# Reviewing an antibody Fv against an archaeal toxin-antitoxin protein

A proline at the start of a helix is the landmark of this site, touched by both antibody chains. It belongs to the target, the cytotoxic translational repressor of an archaeal toxin-antitoxin stability system, which presents a surface of strands and helices mixing hydrophobic and charged side chains.

Target sequence: MFSVSLHPDVVKFLDRLAEPDRKRCVDVLKKLKEDPFTPRSGVDIKKLKGEKRVMYRLRIGDYRFEYFVEGNSVYVVEAFKRSRGYRK

Starting Fv: VH: EVQLVESGAEVKKPGSSVKVSCKASGGIFEFLIYSWVRQAPGQGLEWMGRIDARLGTTRYAQKFQGRVTITADESTSTAYMELSSLRSEDTAVYYCARLLIFIDYTVMDYWGQGTTVTVSS VL: QSALTQPASVSGSLGQSVTISCTGTSSDVGYVDYVSWYQQHPGKAPNLMIYDSKRPPGVSNRFSGSKSGNTASLTISGLQAEDEADYYCSSSKRKSDTVFGGGTKLTVL

The two are predicted to dock like this:
């Protein structure tokens, strides 16, 4: 079982979300406690390429949460809403 | 908006116990830590302990070890602090605070309004 | 007793700058790498002003934090009457107790 630690900027990001989106993000983030590595139904994980340290991205609808794992701890360092990216 | 709302003021006799509640608004209660800090009249801030809602673990300041119990109820987003064997020197304002821990630092970003506990001797 | 030492009081005139220090030791929980600062007006709960030298949203840019060696500092520029309050530094590491400095009363002259 992994602990999930949120950077203060990530906490503030979640605090600003409307309640339905915040609840959805919280519910999916909690699933990283069981397995922060394996993509599975309802848990859209991607391993990021080219980073100095091994990084992962969790996708929740339009939201993205980037994290790394050290020992039994998941450190969520960044959260953002997907920019509308078409043709770029 | 994020708010921590504490229970109302209490007047207690020496030897009794008090239990203060702290209800958090917002949907991330289970990812955070809740700290209890008291302030006696004319004195500074004194940390009492915390509960880590992520892990279900507690840590208490040595001064309060054996007298303080801090608990959390995720279903109601409420933290509790119970202090037993009250003495007149326990007269203080009791604050709860939301504590953010990340790697090497901690910060209390939101505080409750405070609960005045008066212990008459 | 407190592992973080603050001056008991500081004062400054309107429009001036003041600095409040918070000094720890390298061997205990008073290590100042990650100090937060809190403002408390009489009868009110403390408010977070600075964490790890950053300002939370809504805090005036007149407030800044810095650290050097074993001392963290809160600097308030352009002093205003409403800055008159008690100021506390605080530090803790992940598995340690939280420690508060003794507090500094700022008087605006």
């Amino acid at each position: 079982m992994f602990s999930v630690s949120l950077h203060p900027d990530v906490v503030k990001f979640l605090d600003r979300l409307a309640e339905p989106d915040r609840k959805r993000c919280v519910d999916v983030l909690k699933k990283l406690k069981e397995d922060p590595f394996t993509p599975r139904s309802g848990v859209d994980i991607k391993k990021l390429k080219g980073e100095k340290r091994v990084m992962y991205r969790l996708r929740i609808g339009d939201y993205r949460f980037e994290y790394f794992v050290e020992g039994n701890s998941v450190y969520v360092v960044e959260a953002f809403k997907r920019s509308r990216g078409y043709r770029k | 908006e994020v708010q921590l709302v504490e229970s109302g003021a209490e007047v207690k006799k020496p030897g009794s116990s008090v239990k203060v509640s702290c209800k958090a608004s917002g949907g991330i209660f289970e990812f955070l830590i809740y700290s209890w800090v008291r302030q006696a009249p004319g004195q500074g801030l004194e940390w009492m302990g915390r509960i880590d809602a992520r892990l279900g673990t507690t840590r208490y300041a040595q001064k309060f070890q054996g007298r303080v119990t801090i608990t959390a109820d995720e279903s109601t987003s409420t933290a509790y602090m119970e202090l037993s064997s009250l003495r007149s020197e326990d007269t203080a304002v009791y604050y709860c605070a939301r504590l953010l821990i990340f790697i090497d630092y901690t910060v209390m970003d939101y505080w409750g309004q405070g609960t005045t506990v008066t212990v008459s001797s | 007793q407190s592992a973080l030492t603050q001056p008991a009081s500081v004062s400054g005139s309107l429009g001036q700058s003041v600095t409040i220090s918070c000094t720890g030791t390298s061997s205990d929980v008073g290590y100042v790498d990650y100090v937060s600062w809190y403002q408390q007006h009489p009868g009110k709960a403390p408010n977070l002003m600075i964490y790890d030298s950053k300002r939370p949203p809504g805090v005036s840019n007149r407030f800044s934090g810095s650290k050097s060696g074993n001392t963290a500092s809160l600097t308030i520029s352009g002093l205003q009457a409403e800055d008159e309050a008690d100021y506390y530094c605080s530090s803790s590491k992940r598995k340690s107790d939280t420690v508060f400095g003794g507090g500094t009363k700022l008087t605006v002259l």

Every structure and binding outcome here is predicted, and none is measured. Antibody residues are marked heavy or light and numbered sequentially along each chain. Each mutant is compared with the parent sequence, the best design up to that point.

At the start, heavy F102 lies across target S5 to P8 and Y75 to V77, while heavy I28, F31 and L32 cover neighboring hydrophobic residues. Salt bridges join heavy R98 to target D15, and heavy E30 and E74 to target K30.

## Heavy F31L/R54S

With heavy F31L/R54S, computed binding goes up sharply. The leucine keeps the phenylalanine's contacts with target V4, L6, L29 and K30, giving up V26. The serine trades the arginine's hydrogen bond to target S5 for a backbone hydrogen bond with K33, and heavy L55 settles against target S3. Smaller side chains may seat these loops better, though neither swap is isolated. This mutant becomes the parent sequence.

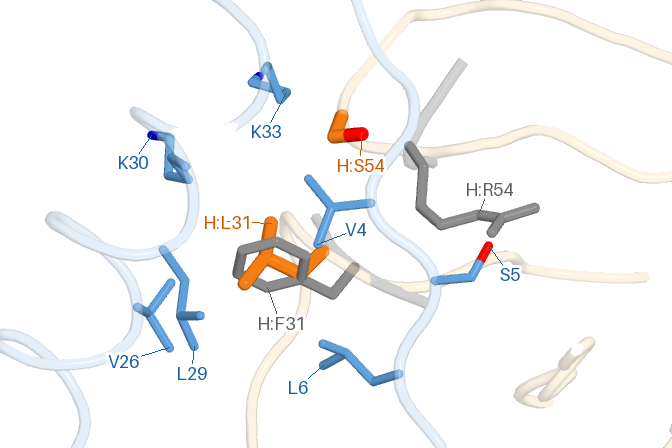
Heavy F31L/R54S near target V4, S5, L6, K30 and K33, with old side chains gray, new ones orange and target residues blue. Each close-up shows one of several predicted models, with close polar atoms joined by dashes; the text follows the consensus of the predictions, so the two can differ.

## Heavy S54G/L100D

Heavy S54G/L100D is expected to be a much weaker binder. The glycine loses the hydrogen bond with target K33. Heavy L100 rests on target P8 and V11, whereas the aspartate only grazes L6 and P8. A charge on this nonpolar patch is plausibly costly, and a new salt bridge from heavy D52 to target K33 does not compensate.

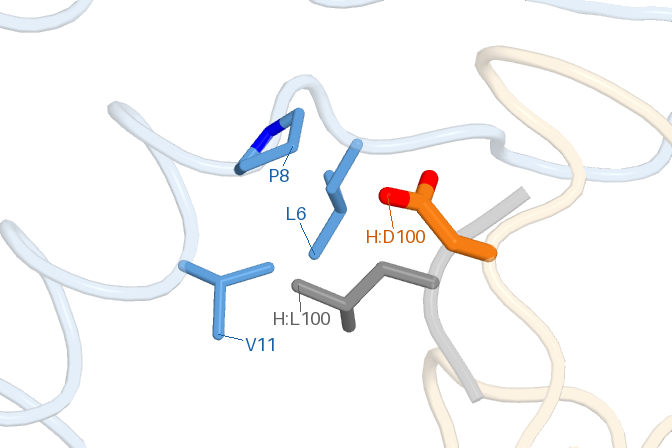
Heavy L100D beside target L6, P8 and V11.

## Heavy L31F/S54R/L55D

The heavy L31F/S54R/L55D mutant ranks lower. The phenylalanine regains target V26, and the arginine hydrogen-bonds to target S3, S5 and the V4 backbone instead of K33. The aspartate drops the leucine's contact with target S3. Extra hydrogen bonds therefore need not improve a prediction.

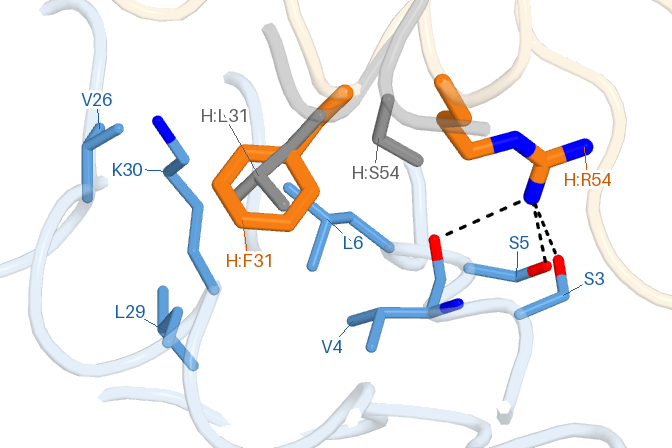
Heavy L31F/S54R among target S3, V4, S5, V26 and K30.

## Heavy E30Q/L31Y/S54Y

Predicted affinity is far lower for heavy E30Q/L31Y/S54Y. No reliable pose emerges, so the new contacts are unknown. In the parent sequence these positions meet target V4, L6, V26, L29, K30 and K33. Two tyrosines may crowd that surface, while glutamine removes a negative charge beside target K30.

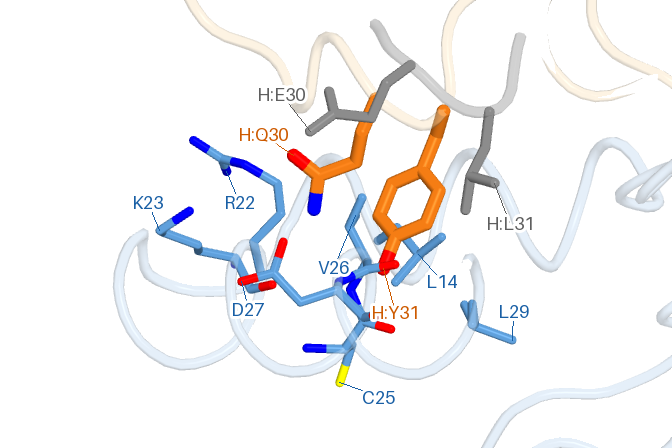
Heavy E30Q/L31Y laid onto the parent sequence's pose, near target R22, V26, D27 and L29.

## Heavy D52L/Y105G and light Y51F

Combining heavy D52L/Y105G with light Y51F is expected to reduce affinity greatly. Heavy Y105 and light Y51 both lean on target P8 beforehand, while heavy D52 has no stable contact. The mutant cannot be placed with confidence, so lost cover over the proline is only a possible cause.

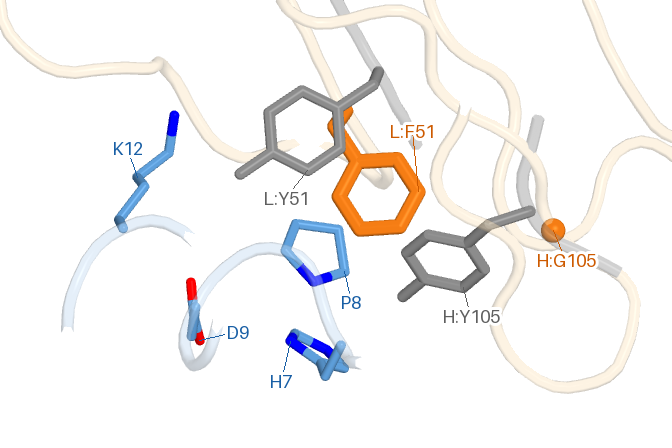
Light Y51F and heavy Y105G with target H7, P8, D9 and K12.

## Heavy E30D and light K93G

Heavy E30D with light K93G is expected to enhance affinity. The shorter acid still touches target V26 and K30 and remains near the like-charged D27, but it adds a salt bridge to K30. Light position 93 makes no lasting contact either way. Elsewhere, light P57 gains target K12 and heavy I28 loses target R22. The bridge is a plausible, unisolated cause, and both swaps enter the parent sequence.

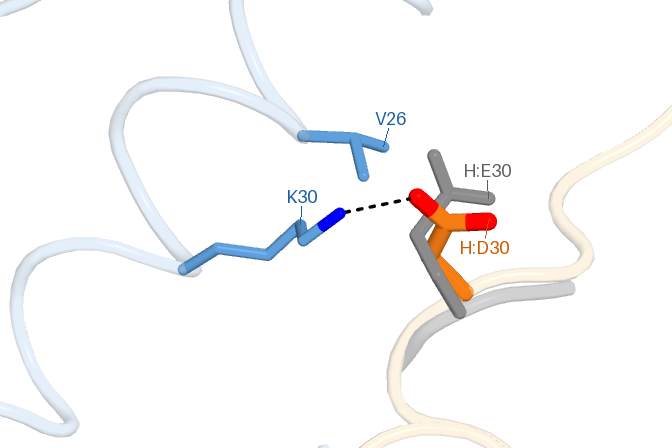
Heavy E30D against target V26 and K30.

## Heavy L100W and light P57S

For heavy L100W with light P57S, computed binding goes down. Tryptophan reaches the same target P8 and V11 as leucine, but heavy Y105 loses target P8, perhaps displaced by the larger ring. The serine keeps little of the proline's contact with target K12.

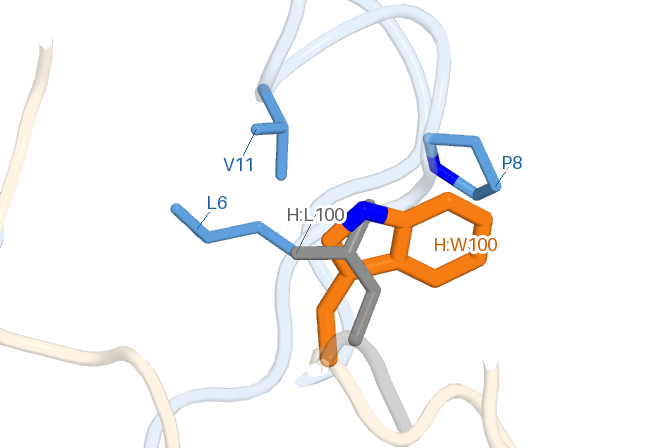
Heavy L100W near target L6, P8 and V11.

## Heavy G26D/R98N/Y105T

Heavy G26D/R98N/Y105T ranks far lower. The pose shifts, and none of the new residues holds a steady contact. Gone are the heavy R98 salt bridge to target D15 and the heavy Y105 contact with target P8. An acid at heavy 26, where glycine skims target D15 and R22, may also be repelled by the former.

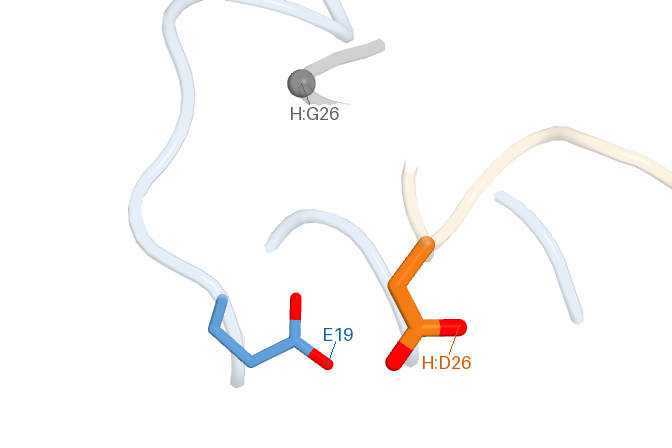
Heavy G26D near target E19, with the old binder laid onto the new pose.

## Heavy I101A and light K54N

Predicted affinity is essentially unchanged by heavy I101A with light K54N. The isoleucine only brushes target S5 and L6, and the alanine still brushes S5. The light swap removes a faint contact with target H7. Both side chains appear dispensable, and the parent sequence stays as it is.

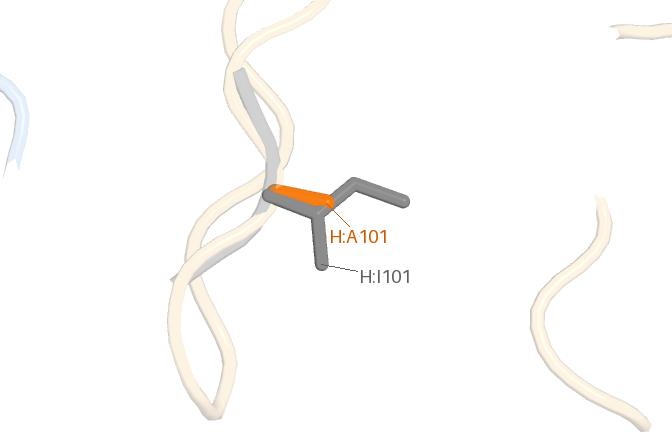
Heavy I101A, with no target residue close enough to draw.

## Heavy L100W and light Y31R

Pairing heavy L100W with light Y31R is expected to give a weaker binder. Light position 31 has no regular partner before or after. The tryptophan keeps target P8 and V11, but heavy Y105 again loses target P8, and heavy F102 loses target V76. The repetition suggests that tryptophan crowds its own loop.

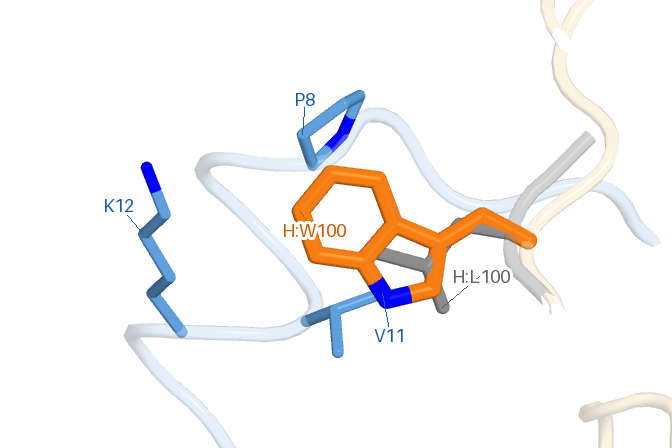
Heavy L100W beside target P8, V11 and K12.

## Heavy G27E/F102W

With heavy G27E/F102W, computed binding goes down steeply. Tryptophan meets the same target residues as phenylalanine, and glutamate skims target R22, where glycine skims both D15 and R22. These contacts explain little. However, heavy I28 loses its backbone hydrogen bond to target D15, and heavy D30 and L31 lose target V26 and V4 respectively, suggesting that either swap may unsettle CDR-H1.

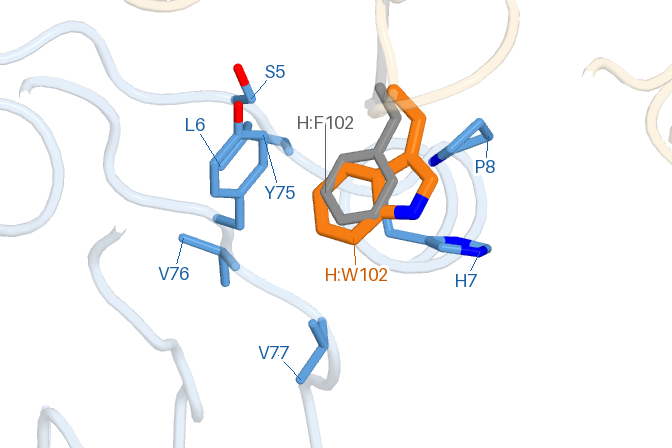
Heavy F102W with target S5 to P8 and Y75 to V77.

## Heavy L32Y/S54I

Heavy L32Y/S54I is expected to be a far weaker binder, and its pose is uncertain. In the parent sequence, heavy L32 rests on target V11 and heavy S54 makes a backbone hydrogen bond with target K33. The larger replacements may not fit these spaces.

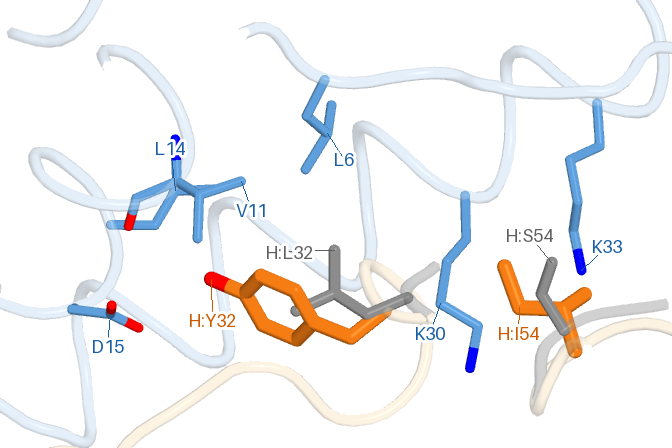
Heavy L32Y/S54I laid onto the parent sequence's pose, near target V11, L14, D15 and K33.

## Heavy G27M/L31Y

The heavy G27M/L31Y mutant ranks much lower and yields no trustworthy pose. Heavy L31 sits among target V4, L6, L29 and K30. Phenylalanine also fits there, yet both tyrosine mutants lack a dependable pose, hinting that the hydroxyl is hard to bury. Replacing the flexible glycine could also contribute.

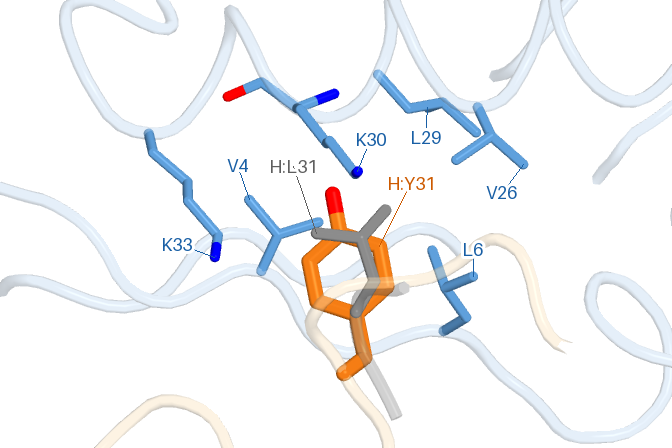
Heavy L31Y among target V4, L6, V26, L29 and K30.

## Heavy L32F/Y105I

For heavy L32F/Y105I, predicted affinity is much lower. The phenylalanine keeps target V11 and adds L6, but the isoleucine only grazes target H7 and P8, losing the tyrosine's close fit on the proline. Heavy I28 also loses its hydrogen bond to target D15. Either a disturbed CDR-H1 or the missing ring could be responsible.

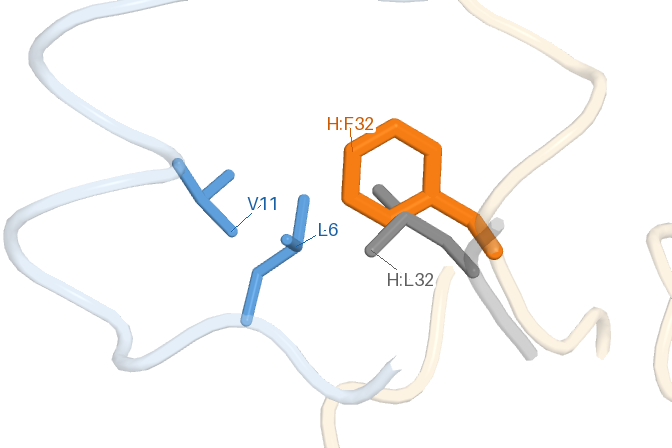
Heavy L32F against target L6 and V11.

## Heavy D30W/Y105M

Heavy D30W/Y105M is expected to reduce affinity. Tryptophan keeps target V26 and K30 and adds V4 and L29, but it forfeits the salt bridge to K30. Methionine retains the tyrosine's contact with target P8. The added hydrophobic contact apparently cannot repay the loss of the charge, the tyrosine ring or both.

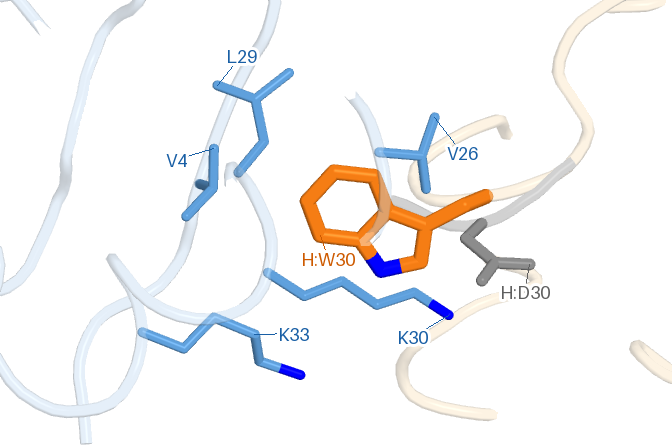
Heavy D30W near target V4, V26, L29, K30 and K33.

## Heavy A53L/I101A and light V32L

Heavy A53L/I101A with light V32L is expected to be a stronger binder. Heavy L53 just reaches target K33, where the alanine has no steady contact, and heavy S54 gains a hydrogen bond to the target V4 backbone. Heavy position 101 still skims target S5 and L6, and light position 32 remains unengaged. The heavy leucine may reposition CDR-H2, though no swap is isolated. All three join the parent sequence.

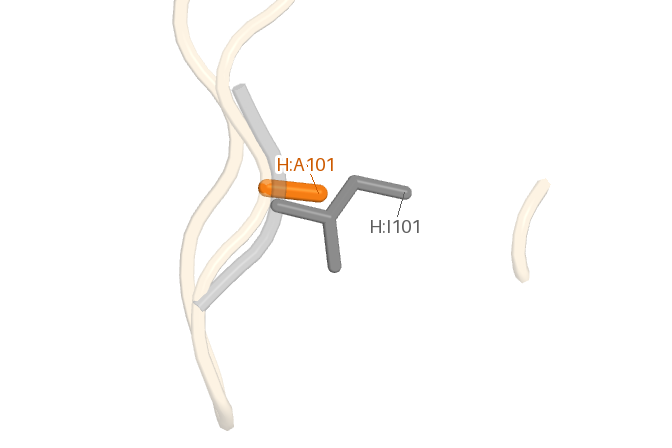
Heavy I101A, with no target residue within drawing distance.

## Heavy L32M/L100G

With heavy L32M/L100G, computed binding goes down. Methionine preserves the leucine's contact with target V11, but glycine leaves V11 and scarcely meets P8. Heavy Y105 loses target P8 and heavy F102 loses target V76, so heavy L100 may support its neighbors as well as touching the target.

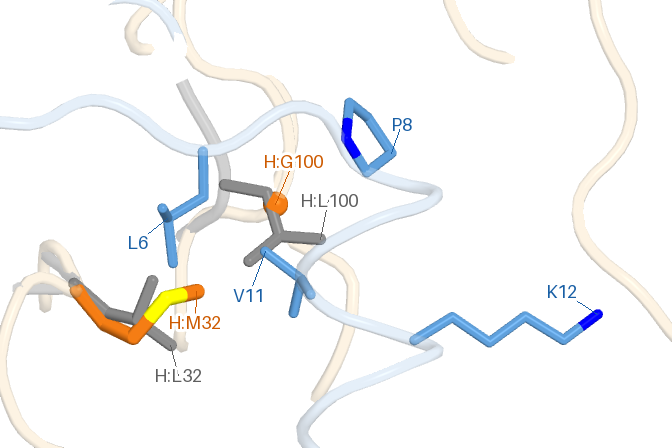
Heavy L32M/L100G with target L6, P8, V11 and K12.

## Final design

The best design overall carries heavy E30D/F31L/A53L/R54S/I101A and light V32L/K93G. Its predicted affinity is far higher than that of the starting Fv, and its interface is modelled with confidence.

Final Fv: VH: EVQLVESGAEVKKPGSSVKVSCKASGGIFDLLIYSWVRQAPGQGLEWMGRIDLSLGTTRYAQKFQGRVTITADESTSTAYMELSSLRSEDTAVYYCARLLAFIDYTVMDYWGQGTTVTVSS VL: QSALTQPASVSGSLGQSVTISCTGTSSDVGYLDYVSWYQQHPGKAPNLMIYDSKRPPGVSNRFSGSKSGNTASLTISGLQAEDEADYYCSSSGRKSDTVFGGGTKLTVL

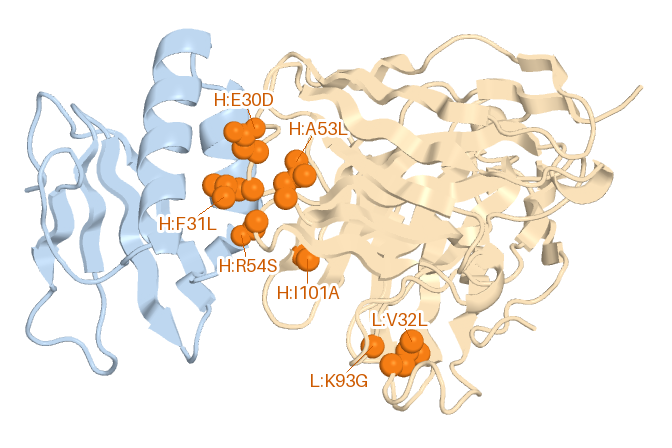
The whole final complex, with the target pale blue, the antibody pale orange and side chains that differ from the start as orange spheres.

## What this target wants

The predictions favor closely fitted hydrophobic cover around target P8 and V11: leucine at heavy 32 and 100, phenylalanine at heavy 102 and tyrosine at heavy 105. On the adjoining surface, they favor leucine at heavy 31 paired with serine at heavy 54, which hydrogen-bonds with target V4 and K33. Heavy I28, never varied, covers target L14 and V26. The preferred charge pairs are heavy D30 with target K30 and heavy R98 with target D15. Heavy 101 tolerates alanine, and heavy 53 accepts leucine.

The predictions disfavor tyrosine at heavy 31, aromatics at heavy 32, bulk at heavy 54, and aspartate, glycine or tryptophan at heavy 100. Every mutant that replaces heavy G27, R98, F102 or Y105 also ranks lower. Because the swaps all come in combinations, these preferences are inferences, but together they favor side chains that fit the space and preserve the salt bridges over larger ones that merely touch more of the target.